# Shaping a nanobody against a predicted endonuclease

The target is a predicted endonuclease from unclassified Oscillospiraceae: MTDKRRTGNIAEQAVVDAMTSKGFQLITRNYNVHNVGEIDIAMRKGDTVYIIEVKSRLSGNPYQSSCEAVLGSKRRKVINTTKYLLRHYGLEEYDVIFLAGCVTHNKSGLVQKIEIIPFE

The starting nanobody, numbered sequentially along its chain, is: QVQLQESGGGLVQAGGSLRLSCAASGRTSSLRAMGWFRQAPGKEREFVAAVRLRRGSTYYADSVKGRFTISRDNAKNTVFLQMNSLKPEDTAVYYCAGANVGLGWSLQGFYDYWGKGTQVTVSS

Predicted complex (target, then binder):
């Protein structure tokens, strides 16, 4: 596993753990639909499904884009993949909220900060 | 497979009211939600209101809360937008939208079907 993939897996788990501690339940991770797209994390709470795209950042790196800017180009794929996920898990009557999970880590991969930001 | 037809647009003075209707026809048994978006000249299309057709939950953009009410008549596959206390900034083409799966209510890409739009003009 490359350092980038290992850091990404750690970041995704950190988001899952943070949201689980707030009463969210995990539906799935790394949900992929061939030729459509992929979803990093899907969680539920009440009648709502939360689709979370994870972005990891190195602490103190001035060249990283802001978390809010990441999702514009992926939006269509994420929405379409979400429709498949909802059918797959029988969640067609649920509301959907899309979130960005911004994880800041140090050089050793230790998570220092987690920000959960709505995106549309 | 689903067709949406808006009606009820027109010209109204500020402070006035209009009621928009959207009738769904075709394979409507698969619809889970319907809603309204609007687009003013030179602006992006923006969310106005939505309703879940089975549970009846409603959602509104902050700019219209307390003034607009979305409702449904499932027997006729029709939704309504009651627009009260209209302002010049509500002037736009209003589009009806429908979704087959779930509801990302504010996201226009989540909606599968769209009407042709109806003009609402609010004069000062």
């Amino acid at each position: 596993m490359t350092d980038k993939r290992r850091t990404g897996n750690i970041a995704e788990q950190a988001v899952v753990d943070a949201m689980t501690s707030k009463g969210f339940q995990l539906i799935t991770r790394n949900y992929n639909v061939h030729n459509v797209g992929e979803i990093d994390i899907a969680m539920r709470k009440g009648d709502t499904v939360y689709i979370i795209e994870v972005k990891s950042r190195l602490s103190g790196n001035p060249y990283q884009s802001s978390c809010e800017a990441v999702l514009g180009s992926k939006r269509r794929k994420v929405i379409n993949t979400t429709k498949y996920l909802l059918r797959h898990y029988g969640l067609e009557e649920y509301d959907v909220i899309f979130l960005a999970g911004c994880v800041t880590h140090n050089k050793s991969g230790l998570v220092q900060k987690i920000e959960i930001i709505p995106f549309e | 497979q689903v067709q949406l037809q808006e009606s009820g647009g027109g010209l109204v003075q500020a402070g006035g009211s209009l009621r928009l209707s959207c009738a769904a026809s075709g394979r409507t048994s698969s619809l889970r939600a319907m809603g309204w978006f609007r687009q003013a000249p030179g602006k992006e299309r923006e969310f106005v209101a939505a309703v879940r057709l089975r549970r009846g939950s409603t959602y509104y953009a902050d700019s219209v809360k307390g003034r607009f009410t979305i409702s449904r008549d499932n027997a006729k596959n029709t939704v309504f937008l009651q627009m009260n206390s209209l302002k010049p900034e509500d002037t736009a083409v209003y589009y009806c939208a429908g979704a087959n799966v779930g509801l990302g209510w504010s996201l226009q890409g989540f909606y599968d079907y769209w009407g042709k739009g109806t003009q609402v003009t609010v004069s000062s």

All structures and binding effects described here are inferred by computation, not observed in experiments.

## Contacts across the CDR loops

What does R32N/N100D/L107Y do to the starting design? Binder R32 in CDR1 forms a salt bridge with target E93. In CDR3, N100 has no lasting partner, and L107 rests against target I79 and F98.

Prediction: Computed binding goes up sharply, and this mutant becomes the baseline. N32 hydrogen-bonds to the backbone of target E92, and D100 grazes target R87. Y107 lies against target F98 and E120 and hydrogen-bonds to the F119 backbone. Because the mutations arrive together, none can take individual credit.

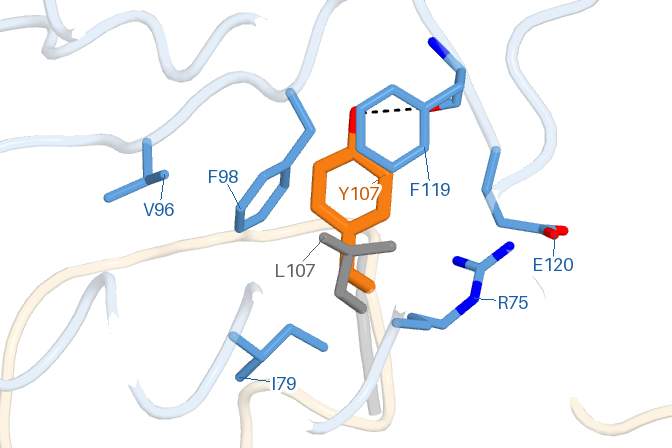
L107Y near target I79, F98, F119 and E120, with the old side chain in gray, the new one in orange and target residues in blue. Here and below, any dashes link polar atoms that lie close in one sampled model; the text follows the consensus of the predictions, so the two can differ.

What happens with R52N in CDR2, where the arginine forms salt bridges with target D47 and D95?

Prediction: Predicted binding is weaker, so R52 stays. N52 hydrogen-bonds to target D95 and the E93 backbone, and binder S57 also reaches D95, but these neutral groups probably cannot replace a positive charge on an acidic patch.

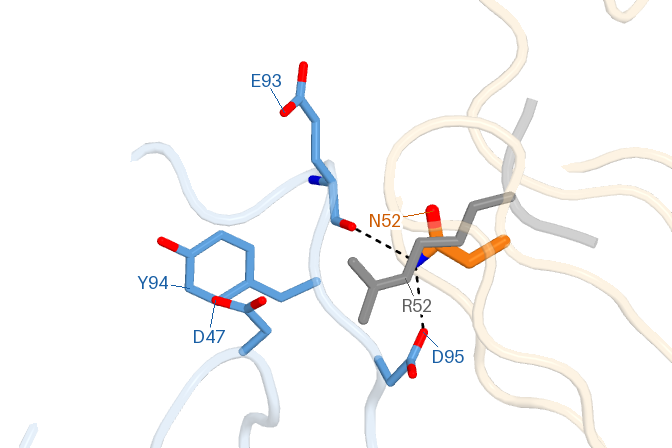
R52N beside target D47, E93 and D95.

How does G109D fare in CDR3, where the glycine only brushes target I79?

Prediction: The mutation is predicted to be highly damaging, and the nanobody cannot be placed reliably on the target. Such a light contact does not explain the loss, though the loop may depend on glycine's flexibility.

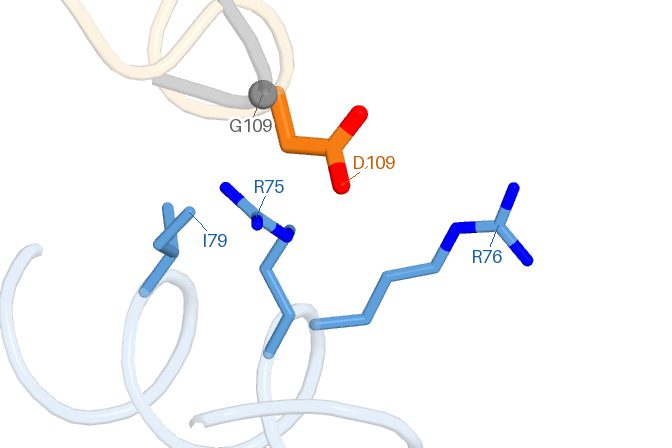
G109D near target R75, R76 and I79.

## CDR3 against the target helix

What follows from D112S, at a binder aspartate that forms a salt bridge with target K83?

Prediction: Predicted binding is improved, and S112 joins the baseline. Serine makes little contact with the lysine, while binder V101 now packs against target K83, Y107 against target I79, and N32 against target E93. Releasing the salt bridge may let the interface settle into better packing.

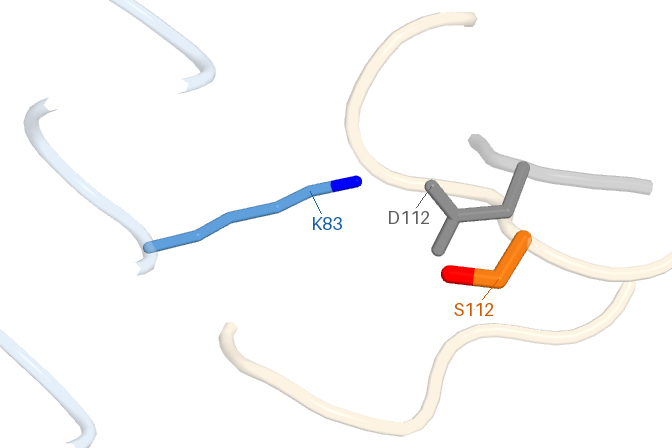
D112S next to target K83.

What does an added hydroxyl do in F110Y? Binder F110 nestles among target I79, T82, K83, V96 and F98, where helix meets strand.

Prediction: Computed binding falls steeply, with no dependable arrangement of the complex. This largely nonpolar pocket probably lacks the room or the hydrogen-bond partner that a buried hydroxyl needs.

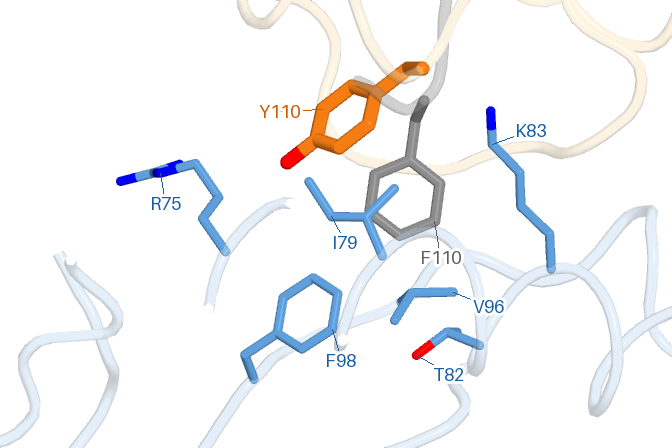
F110Y among target I79, T82, K83, V96 and F98.

## Along the target strand and its adjoining loop

How does the interface respond to G104S, at a CDR3 glycine that lightly touches target V96?

Prediction: Predicted binding is much weaker, and the binder's placement becomes uncertain. The old contact offers little explanation, but serine may alter the loop's preferred shape in this baseline.

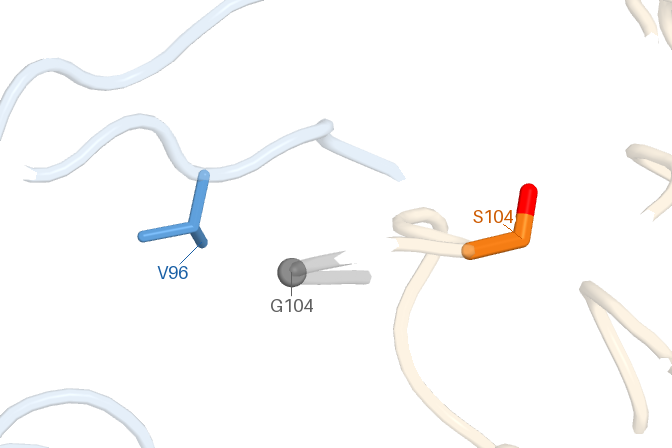
G104S near target V96, with the mutant laid onto the earlier design's pose.

What about G102A? Binder G102 makes a backbone-to-backbone hydrogen bond with target E92.

Prediction: Computed binding drops heavily, and no reliable complex emerges. Alanine has the same backbone hydrogen-bonding groups, so its methyl probably crowds this close approach or disfavors the required backbone angles.

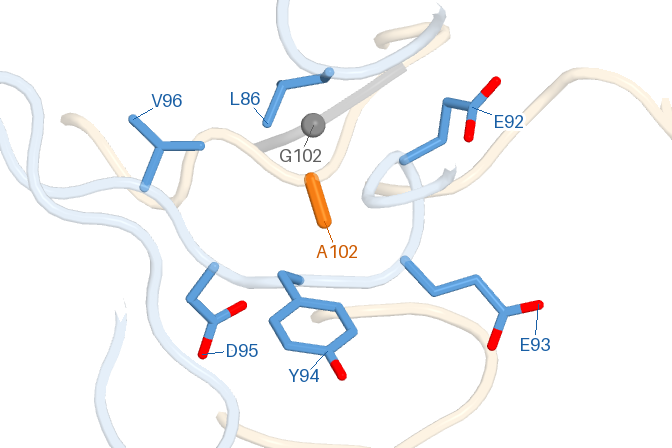
G102A beside target L86, E92, E93 and Y94.

What is the effect of R52Y/D100E/L103S? Binder R52 pairs with target D95, D100 grazes target E92, and the L103 backbone hydrogen-bonds to the backbones of target Y94 and V96.

Prediction: The combination is predicted to be severely damaging, leaving no trustworthy contacts to inspect. Losing the arginine's charge and the leucine's bulk could both matter, but their effects cannot be separated from that of D100E.

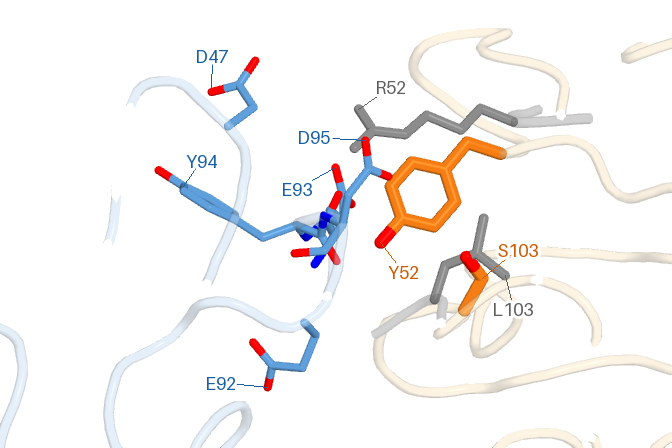
R52Y and L103S with target D47, E93, Y94 and D95.

What if G104P puts a rigid residue where the binder's glycine skims target V96?

Prediction: Predicted binding is greatly reduced, with no well-defined binding position. Proline restricts the backbone and removes its amide hydrogen, either of which could disturb the neighboring pairing with the target strand.

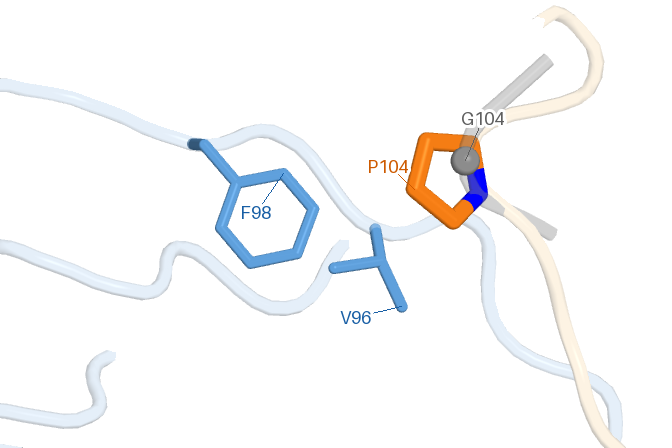
G104P near target V96 and F98.

## The acidic patch and the nonpolar surface

How does N32R/W105P/F110Y compare with the baseline? Binder N32 hydrogen-bonds to the target's E92 backbone and leans on E93. W105 both packs against and hydrogen-bonds to target D95, while F110 fills the pocket between helix and strand.

Prediction: Computed binding goes far down. R32 regains its salt bridge with target E93, but P105 has no persistent contact, and Y110 keeps only target I79 from the pocket. Binder G109 also loses its backbone hydrogen bond to target K83. Given its effect alone, F110Y probably contributes to the loss.

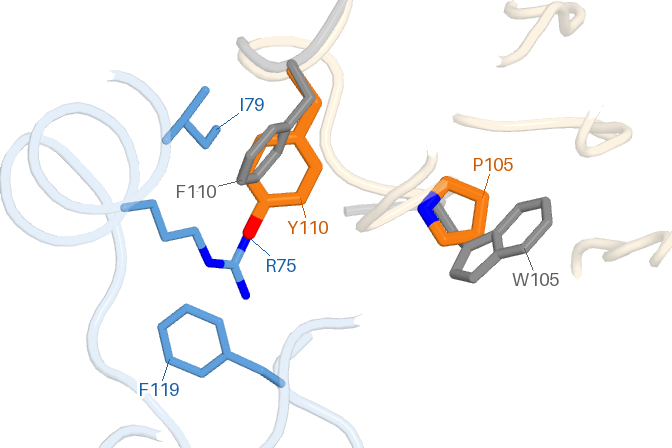
F110Y and W105P with target R75, I79 and F119, the old binder laid onto the new pose.

With S112 in the baseline, what does R52N do? Here the arginine's salt bridge is with target D95.

Prediction: Predicted binding is again reduced. N52 hydrogen-bonds to the same aspartate, and binder V101 loses its packing against target E92. A neutral hydrogen bond seems to be worth less here than a charge pair.

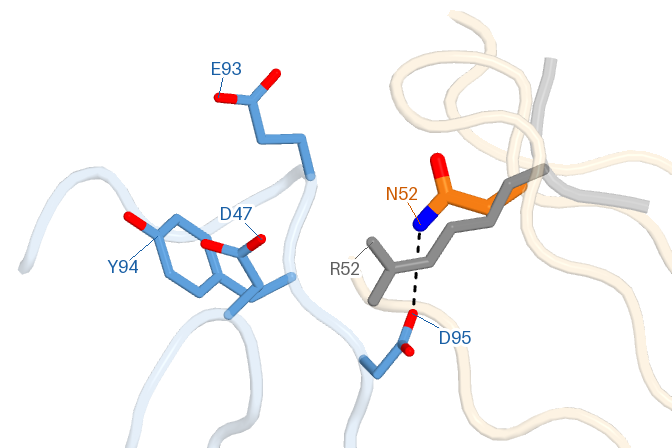
R52N near target D47, E93, Y94 and D95.

What comes of Y107L, which restores the starting residue? Binder Y107 rests against target L71, I79 and F98 and hydrogen-bonds to the E120 backbone.

Prediction: The reversal is predicted to be advantageous and is carried into the baseline. L107 packs only against target F98, so the contacts do not explain the gain. The result suggests that the first mutant may have improved despite its tyrosine, although the surrounding sequence differs.

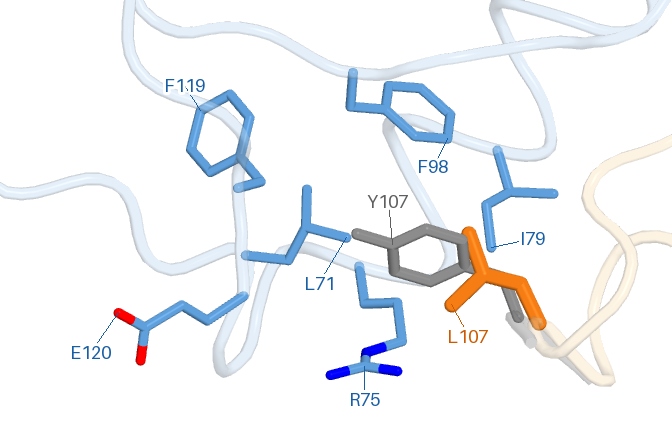
Y107L beside target L71, I79, F98 and E120.

What does R54N/G104S/G109D do to this baseline? Binder R54 forms a salt bridge with target E93, G104 brushes target V96, and the G109 backbone hydrogen-bonds to target K83.

Prediction: Computed binding goes down, and the mutant is set aside. N54 hydrogen-bonds to target E93, S104 packs against target V96 and F98 and bonds to the V96 backbone, and D109 pairs with target R76. Target K83 gains polar partners, but binder L103, W105 and F110 each lose a contact, which may outweigh the additions. Both glycine replacements can thus fit in this setting, apparently at a cost to their neighbors.

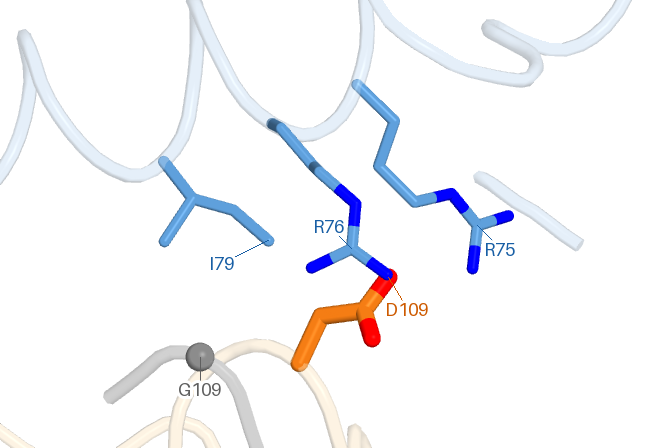
G109D with target R75, R76 and I79.

What happens when F110L puts a smaller nonpolar side chain where the binder's ring meets target I79, T82, K83, V96 and F98?

Prediction: Predicted binding is far weaker, and the complex has no reliable geometry. Taken with F110Y, this suggests that the pocket selects for phenylalanine's size and flat shape as well as its hydrophobicity.

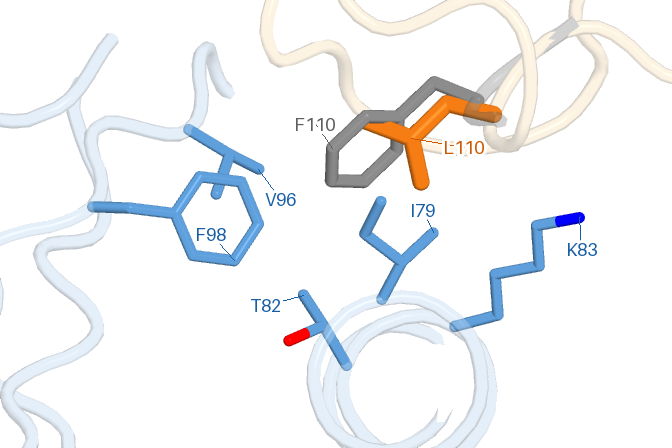
F110L among target I79, T82, K83, V96 and F98.

## CDR2 beside target E93 and D95

How does R52N behave with L107 restored? Binder R52 now hydrogen-bonds to the target's E93 backbone and forms a salt bridge with D95.

Prediction: Computed binding goes down sharply. N52 hydrogen-bonds to both partners, and binder S57 and Y59 add contacts with target D95. However, binder R54 loses its salt bridge, and V101 and L103 lose packing against target E92 and Y94, respectively. Beyond supplying charge, R52 may help align the surrounding interface.

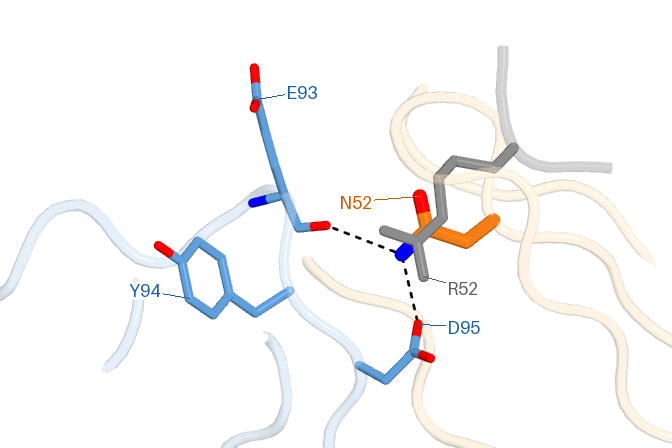
R52N alongside target E93, Y94 and D95.

And what of the same swap nearby, R54N, at the binder arginine that pairs with target E93?

Prediction: Predicted binding is essentially unchanged, and the baseline keeps R54. N54 hardly reaches the glutamate, so this salt bridge seems to contribute little, perhaps because water competes well for both charges.

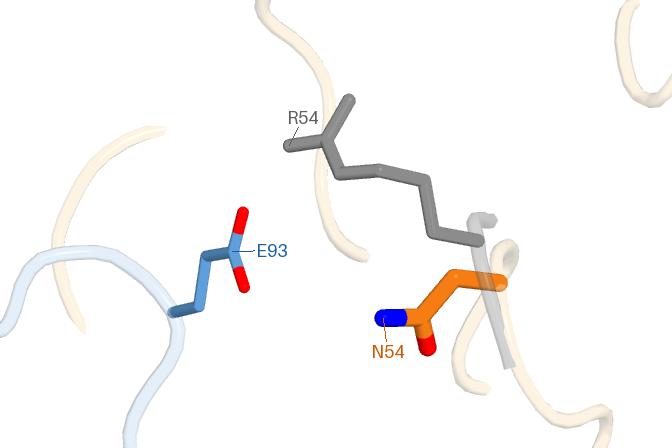
R54N next to target E93.

What does R54N/G104S/Q108T bring? Binder R54 pairs with target E93, G104 grazes target V96, and Q108 has no consistent target contact.

Prediction: Predicted binding is weaker. N54 hydrogen-bonds to target E93 and S104 to the target's V96 backbone, while T108 finds no regular partner. Binder L103 loses its packing against target Y94, and W105 lets go of target D95. Similar losses in the other combination containing S104 point to the serine, without isolating it.

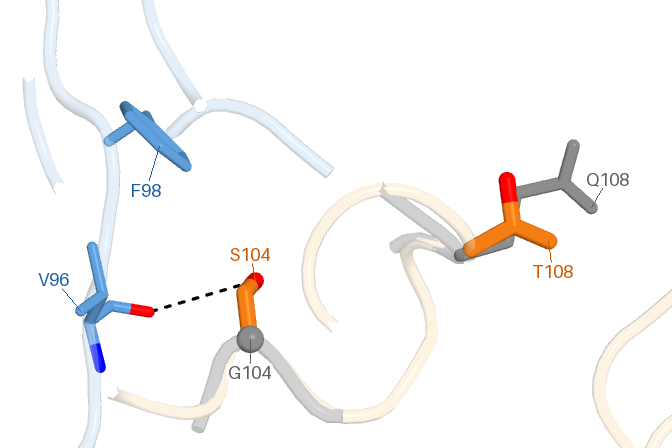
G104S and Q108T near target V96 and F98.

How does R52N/R54N/G109D fare? The binder's arginines engage target D95 and E93, and the G109 backbone hydrogen-bonds to target K83.

Prediction: This mutant is predicted to be strongly damaging, and its position on the target is unresolved. That fits the earlier losses from R52N and G109D individually, though their shares here are unknown.

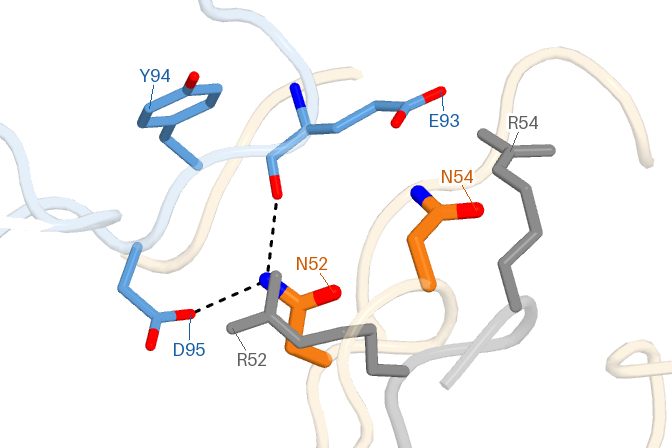
R52N and R54N beside target E93, Y94 and D95.

## The whole interface

The best design is the baseline left by Y107L. It differs from the start by R32N/N100D/D112S, with much stronger predicted binding and a confidently modelled interface.

Its sequence is: QVQLQESGGGLVQAGGSLRLSCAASGRTSSLNAMGWFRQAPGKEREFVAAVRLRRGSTYYADSVKGRFTISRDNAKNTVFLQMNSLKPEDTAVYYCAGADVGLGWSLQGFYSYWGKGTQVTVSS

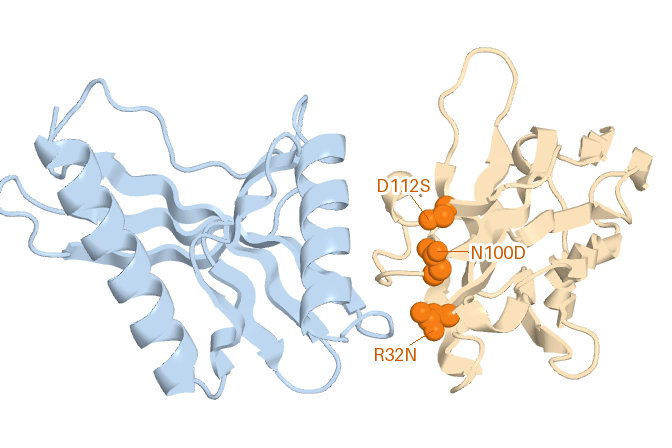
The final complex, with the target in pale blue, the binder in pale orange and the side chains changed by R32N/N100D/D112S as orange spheres.

Against this target, the predictions favor a CDR3 that combines nonpolar packing with backbone pairing. Binder position 110 calls for phenylalanine in the pocket formed by target I79, T82, K83, V96 and F98. Binder V101 lies against the helix, and leucine is preferred to tyrosine at 107. The backbones of binder G102 and L103 pair with target E92, Y94 and V96, while W105 covers target D95, though V101, L103 and W105 are never varied alone.

On the acidic patch, the predictions favor arginine at binder position 52, facing target D95, whereas position 54 tolerates asparagine. Small, neutral serine is preferred to aspartate at binder position 112, and N32 and D100 are supported only as part of a combination.

The changes to avoid, by these predictions, are tyrosine or leucine at 110, loss of the charge at 52, and replacement of the binder's glycines at 102, 104 and 109. An added hydrogen bond or salt bridge is expected to help little if it disturbs the packing around it.